Student: What is the target, and where is its site?

Tutor: It is an antigenic cell wall galactomannoprotein from Agaricineae, or possibly one domain of it. The site spans helices and an adjoining loop, mixing hydrophobic patches with polar side chains. All structures and verdicts here come from computed predictions, not measured affinities.

Student: The target sequence is: MVHITPFFLLSIATGISLATPTERTVPQVLADINVVSTRVTSLDNAITAFPLTGGSLVAALGIHTSAGTVITSLKAATGNATGPVDEIDGNSILNAVQAFEPTIQHALAEIVVKKPAFVALPVGGLPLLILQDLRFLKGNTTEFSSALIENAPESLIPAATALQNGILESFDTAISAYT

The starting design, a 94-residue minibinder, is: QFKFKKITEELFEEFLEIVFEIYLKKNPEDIKSEEDYDEAWYESNTLFFIALFLYQAEMKKKKKPPNYESFLDFFDEFLDGGGIEAFKEFLKNQ

The predicted pose of the binder on its target:
Amino acid sequence: MVHITPFFLLSIATGISLATPTERTVPQVLADINVVSTRVTSLDNAITAFPLTGGSLVAALGIHTSAGTVITSLKAATGNATGPVDEIDGNSILNAVQAFEPTIQHALAEIVVKKPAFVALPVGGLPLLILQDLRFLKGNTTEFSSALIENAPESLIPAATALQNGILESFDTAISAYT
Amino acid sequence: QFKFKKITEELFEEFLEIVFEIYLKKNPEDIKSEEDYDEAWYESNTLFFIALFLYQAEMKKKKKPPNYESFLDFFDEFLDGGGIEAFKEFLKNQ
């Protein structure tokens, strides 16, 4: 029996076309940031809840699945970040990313703290899976933030670049801990 | 031998690609977009680790050493038998 994944079918069935004029992209980008923020918060909660001893394989795989949902939302957000924004809208976008940056930093610090907990699981390979997730998350974060900076007003580029560099440095620290 | 705790990153990634190809062969017409492909990748990774856990438990129960070829046969059968449902049944017998 051929089986189609149910949530793929639901996504296709809604069929809403994106409006692409440059002035309409800002509401989509802000909505996409909200989705990313929500999923990063869920990922951070899952990592935080993972115990230092006696963790389960199911809970560890939940962290992996949650990372996948963040990656998917980053790719969607990158696809919508296509047009130049004015200073008012650029500040709105910058503020939205700044608001959940502490959650990003906390999640990246926590995944380093939890490495021994993943090493202790009865199935090997989870630290390597997490390393792959970290590399995909970093790559997609780079693509999204670079798309935002490319479209940002010149006055906001220094602040946006500093924010990006801080986040990517924290990714490099976490990746280093897993290599 | 067949121990992921001591495997290199490169060999681990190659192994995930092999198990992903097995997964895709069973669902060849389900991939219509990049998002579908990405979700299949994460699903195949999850199913791989569940199957690996069950396989190792089975080899310990049978007192047989695990090996690469028998795991791939196990994984193939696991996917045919509705992998997630097989795992849920394993939890009931704990």

Mutated residues are always the binder's, and their contact partners the target's. Each variant builds on the incumbent, the best design so far. The first has D to L at position 38, F to I at position 49 and L to Q at position 52, all in helix 2. What happens?

Tutor: D38 forms a salt bridge with K75, F49 contacts L61, V123, G125, L126 and L129, and L52 touches V123. The variant is favored by the calculation and becomes the incumbent. In a shifted pose, L38 rests against I71 and K75, I49 meets L57, L61, V123 and L129, and Q52 adds a hydrogen bond to the G124 backbone. Binder K5 gains bonds to the V119 and L121 backbone. Satisfying exposed backbone plausibly helps, though no single mutation can be credited.

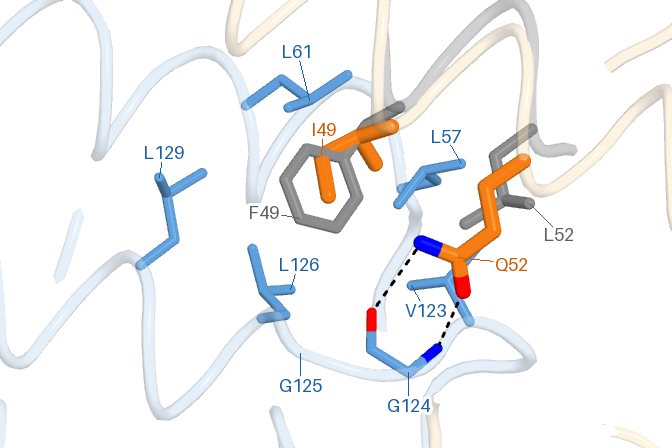
F to I at position 49 and L to Q at position 52 near target L61, V123 and G124, with old side chains gray, new ones orange and target residues blue. These views use one predicted model apiece and draw its polar contacts as dashes; the text follows the consensus of the predictions, so the two can differ.

Student: What about L to Y at position 16 and Y to F at position 42?

Tutor: L16, in helix 1, touches L129, while Y42, in helix 2, lies against H64, G68 and I71 and hydrogen-bonds to D133. This is a much poorer predicted binder. Y16 only grazes L129, and F42 keeps the packing but lacks the hydroxyl for D133. Binder E9 and W41 also lose their bonds to R135 and Q132, so the damage may be spread across the interface.

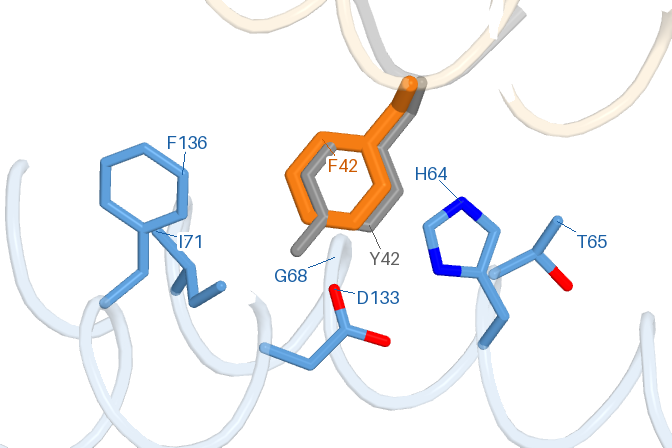
Y to F at position 42, with target H64, I71 and D133.

Student: And K to Q at position 5, F to Y at position 12 and Y to Q at position 42?

Tutor: Loop residue K5 bonds to the backbone of V119, L121 and V123. F12, in helix 1, covers G125, L128 and L129, and Y42 reaches H64 and D133. The combination is computed to be unfavorable. The pose moves, with Q42 still bonding to D133 and Y12 bonding to the G124 and G125 backbone, but Q5 merely touches P122. Losing the lysine's bonds may outweigh those gains.

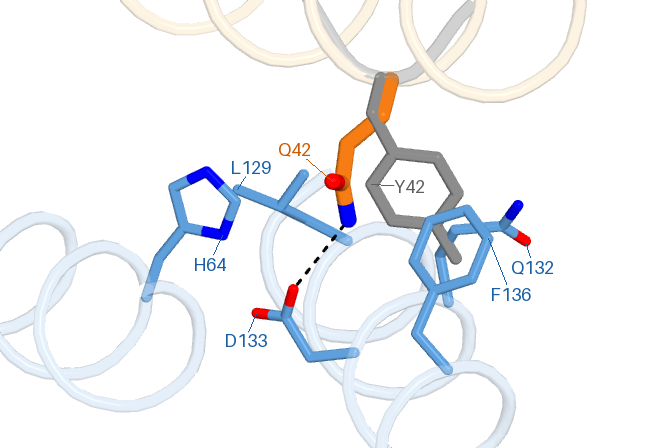
Y to Q at position 42, with target H64, Q132 and D133.

Student: How do Q to N at position 52 and F to M at position 90 fare?

Tutor: Q52 packs against V123 and G124 and bonds to the latter, while F90, in helix 4, contacts L57 and V58. The pair is strongly disfavored by the calculation. The shorter N52 keeps the bond without the packing, and M90 has no stable contact. Lost packing at both places is a likely cause.

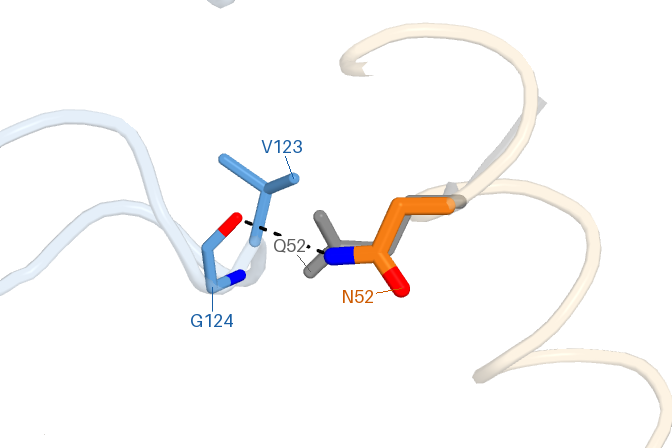
Q to N at position 52, with target V123 and G124.

Student: What of E to S at position 35 and L to Q at position 38?

Tutor: In helix 2, E35 touches T72, and L38 touches I71 and K75. The result is a poorer predicted binder. Both replacements only brush those partners, and polar glutamine probably suits I71 less well than leucine does.

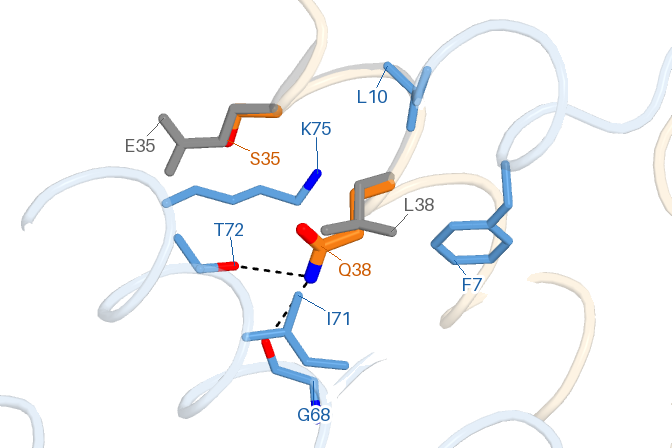
E to S at position 35 and L to Q at position 38, with target I71, T72 and K75.

Student: And F to Y at position 2 with F to Q at position 53?

Tutor: Loop residue F2 has no lasting contact, whereas F53, in helix 2, sits against L57, P122 and V123. The calculation disfavors this variant. Y2 remains uninvolved, Q53 loses P122, and binder E9 loses its salt bridge. That hydrophobic patch presumably prefers a ring to an amide.

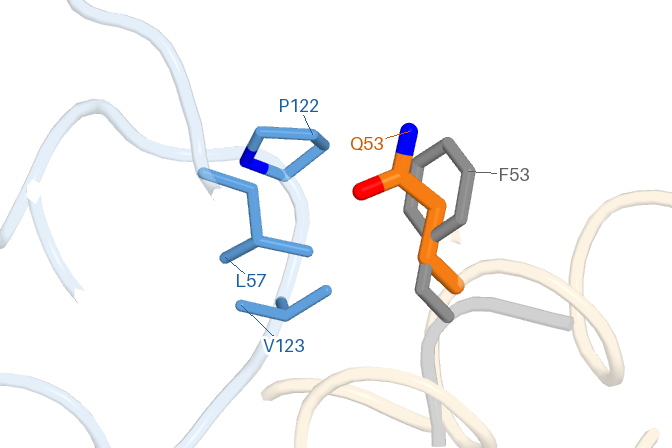
F to Q at position 53, with target L57, P122 and V123.

Student: Next are E to K at position 9, Y to E at position 42 and L to Y at position 91.

Tutor: E9, in helix 1, touches L128 and L131 and pairs with R135. Y42 bonds to D133, and L91, in helix 4, touches V58. This set is computed to be highly unfavorable. The pose changes, K9 and Y91 make almost no contact, and E42 lies near the negative D133. Repulsion there and the lost salt bridge probably both contribute.

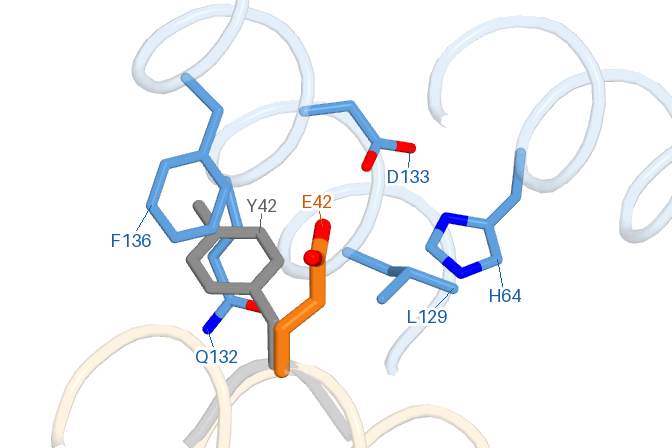
Y to E at position 42, with target H64, D133 and F136.

Student: What about L to N at position 16 and I to M at position 49?

Tutor: Both old residues touch L129, and I49 also meets L57, L61 and V123. Predicted binding is about the same, so the incumbent stays. N16 grazes Q132, and M49 retains L61 and V123. A new bond from binder N45 to Q132 may offset the reduced packing.

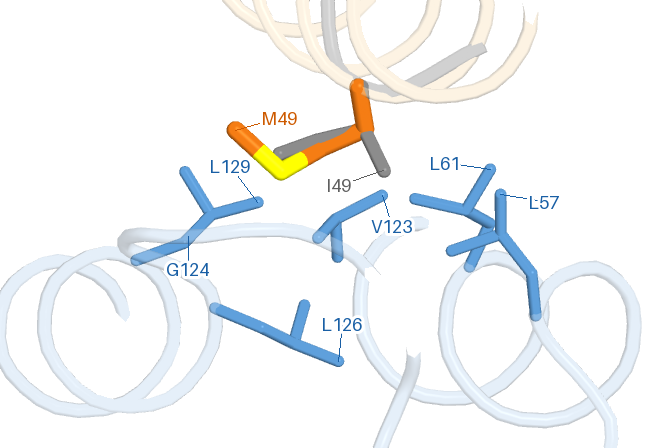
I to M at position 49, with target L57, L61 and V123.

Student: And Q to S at position 1 with T to S at position 46?

Tutor: Terminal Q1 has no steady partner, and T46, in helix 2, touches L61. This is a better predicted binder, and both mutations carry forward. S1 stays free and S46 still touches L61, so the contacts do not explain the gain.

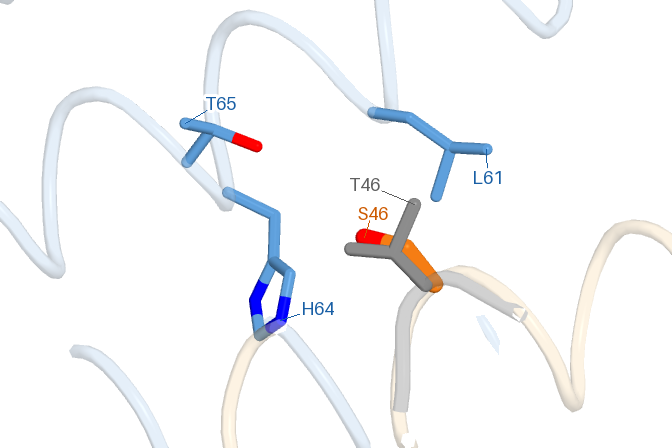
T to S at position 46, with target L61, H64 and T65.

Student: What follows from E to D at position 21, W to K at position 41 and N to G at position 45?

Tutor: E21, in helix 1, contacts V2, H3 and I4. In helix 2, W41 and N45 both bond to Q132, with W41 also touching L9 and N45 touching H64 and L129. The calculation strongly disfavors the variant. The pose shifts, D21 and K41 disengage, and G45 scarcely reaches L129. Besides removing contacts, glycine may weaken the helix.

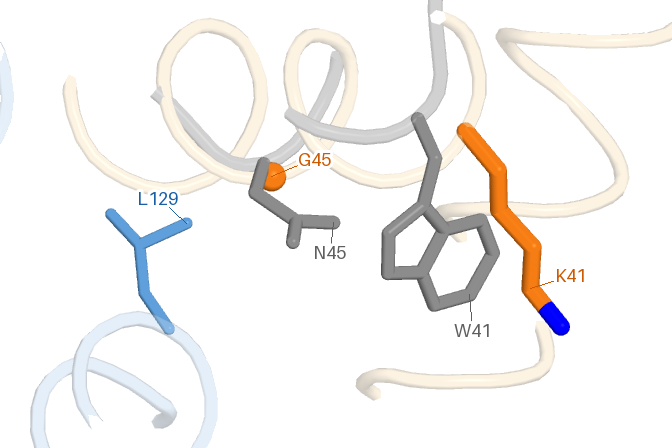
W to K at position 41 and N to G at position 45, with target L129.

Student: How about F to M at position 12 and E to A at position 35?

Tutor: F12 covers G125, L128 and L129, and E35 touches T72. The change is computed to be roughly neutral and is not kept. A35 loses its contact, but M12 retains the same partners, suggesting that a long hydrophobic chain can replace the ring.

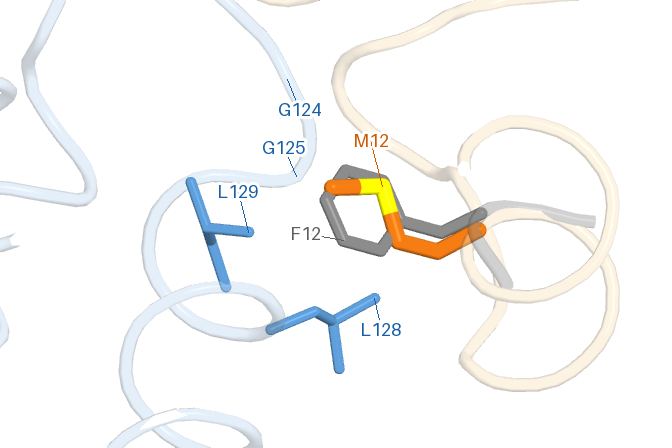
F to M at position 12, with target G125, L128 and L129.

Student: And F to N at position 4 with I to M at position 7?

Tutor: Both loop residues skim G124 and G125, and I7 also skims L128. The variant is a poorer predicted binder. Neither replacement holds a contact, the pose moves, and binder K5 loses its bonds to the target backbone. The original loop may help position that lysine.

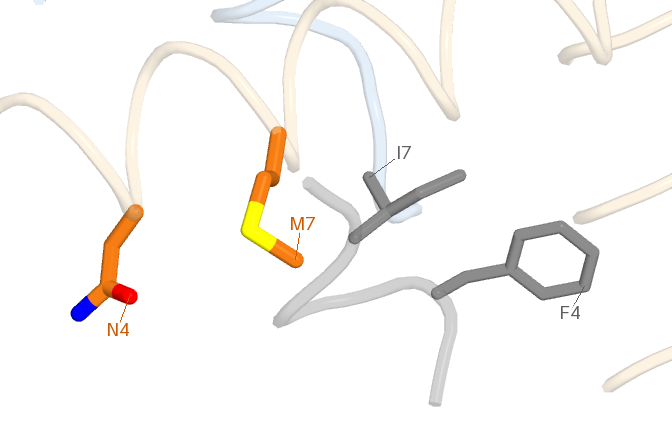
F to N at position 4 and I to M at position 7, with no target residue near enough to draw.

Student: What about F to V at position 12, L to I at position 16 and Y to L at position 37?

Tutor: F12 covers G125, L128 and L129, L16 grazes L129 and Q132, and Y37, in helix 2, touches target F8. Together these are computed to be very unfavorable. In the altered pose, V12 and I16 contact only L128, L37 has no stable partner, and binder E9 loses its salt bridge. Valine may be too short here, although its effect is not isolated.

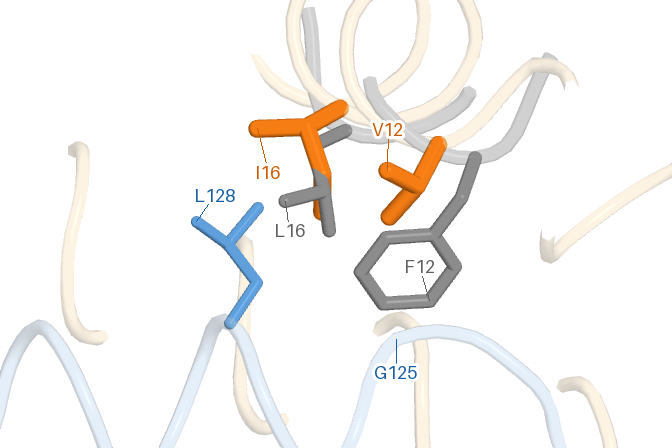
F to V at position 12 and L to I at position 16, with target G125 and L128.

Student: And I to M at position 7 with S to G at position 46?

Tutor: I7 lightly contacts G124, G125 and L128, and S46 rests on L61. The calculation disfavors this pair. M7 only brushes L128, G46 hardly reaches L61, and binder L91 loses V58. Glycine plausibly costs both packing and helix stability.

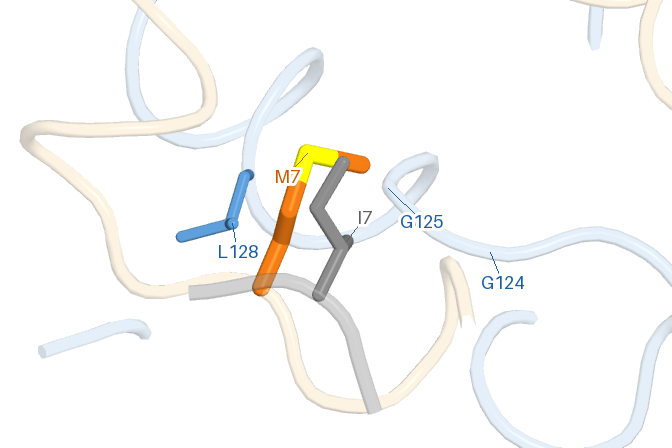
I to M at position 7, with target G124, G125 and L128.

Student: What of F to L at position 20, E to K at position 21 and Y to H at position 37?

Tutor: These face the target's N-terminal stretch. F20, in helix 1, touches I4, E21 contacts V2 through I4 and bonds to the I4 backbone, and Y37 touches F8. A far poorer predicted binder results. None of the replacements keeps a steady contact and the pose shifts, suggesting that this patch helps orient the incumbent.

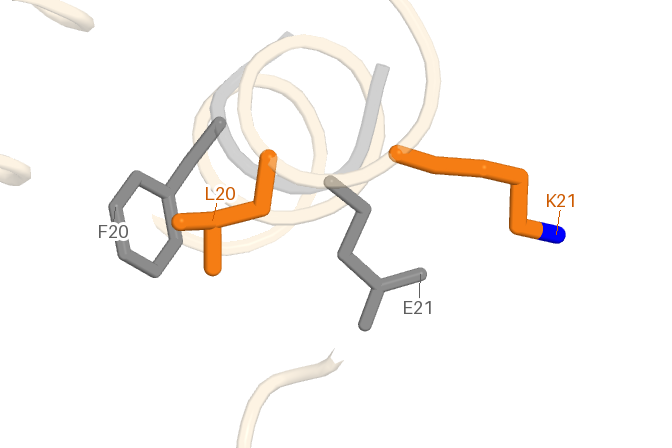
F to L at position 20 and E to K at position 21, with no target residue near enough to draw.

Student: How do Y to N at position 42 and F to L at position 90 fare?

Tutor: Y42 contacts H64, G68, I71 and F136 and bonds to D133, while F90 touches L57. The variant is favored by the calculation and becomes the incumbent. N42 gives up D133 but hydrogen-bonds with both the side chain and backbone of H64, and L90 settles against V58. The D133 bond is thus dispensable, and a compact amide may suit H64, though either mutation could supply the gain.

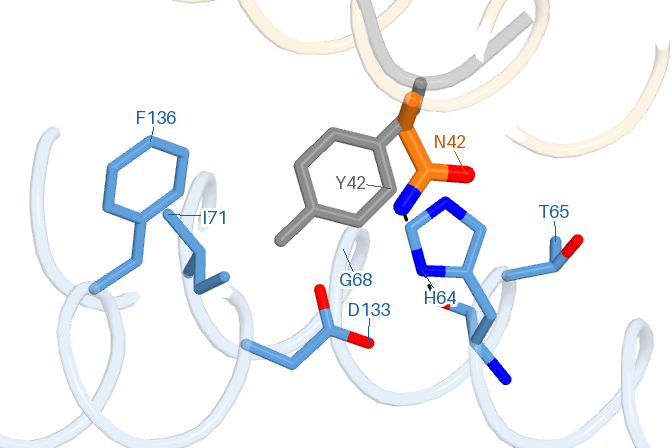
Y to N at position 42, with target H64, G68 and D133.

Student: And I to M at position 7 with N to Y at position 27?

Tutor: I7 skims G124, G125 and L128, and loop residue N27 has no regular partner. Predicted binding is essentially unchanged, and the incumbent stands. M7 leans on G124, while Y27 stays free. Methionine seems tolerated, which points to its companion mutations in the earlier losses.

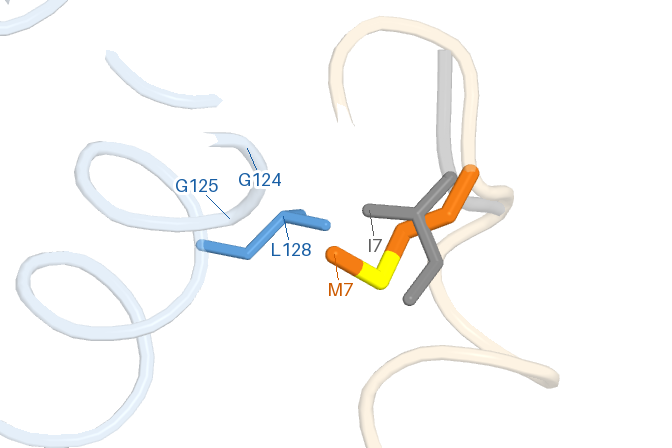
I to M at position 7, beside target G124, G125 and L128.

Student: Which design is best overall?

Tutor: The incumbent, a far better predicted binder than the start, with a confidently modelled interface. It carries the new residues S1, L38, N42, S46, I49, Q52 and L90.

Its sequence is: SFKFKKITEELFEEFLEIVFEIYLKKNPEDIKSEEDYLEAWNESNSLFIIAQFLYQAEMKKKKKPPNYESFLDFFDEFLDGGGIEAFKELLKNQ

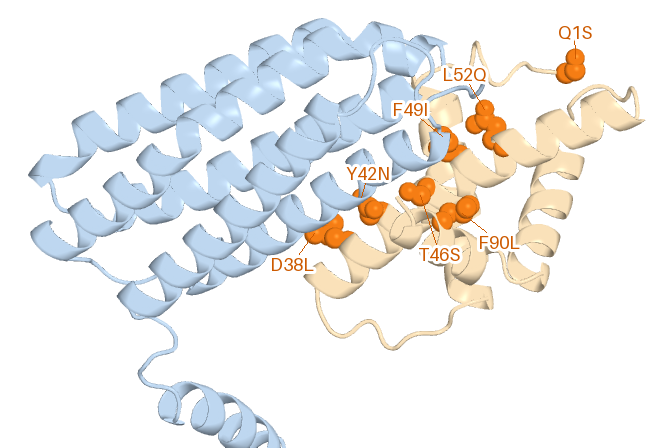
The final complex, with the target pale blue, the binder pale orange and side chains that differ from the start as orange spheres.

Student: What does this target want from a binder?

Tutor: Since mutations come in groups, individual preferences are inferences. The predictions favor an interface carried by helix 2, with hydrophobic L38 against target T72 and K75, and I49 and F53 on the patch around target L57, L61 and V123. Between and beside them belong hydrogen-bonding side chains: W41 and N45 for Q132, N42 for H64, and Q52 for the G124 backbone. A small serine fits at position 46.

Elsewhere on the binder, they favor K5 for the target's exposed backbone, acidic E9 for R135, phenylalanine or methionine at position 12, and L90 against V58. They disfavor variants that place an acid beside target D133, put glycine in helix 2, make positions 38 or 53 polar, shorten position 12 to valine, or strip the contacts of binder F20, E21 and Y37.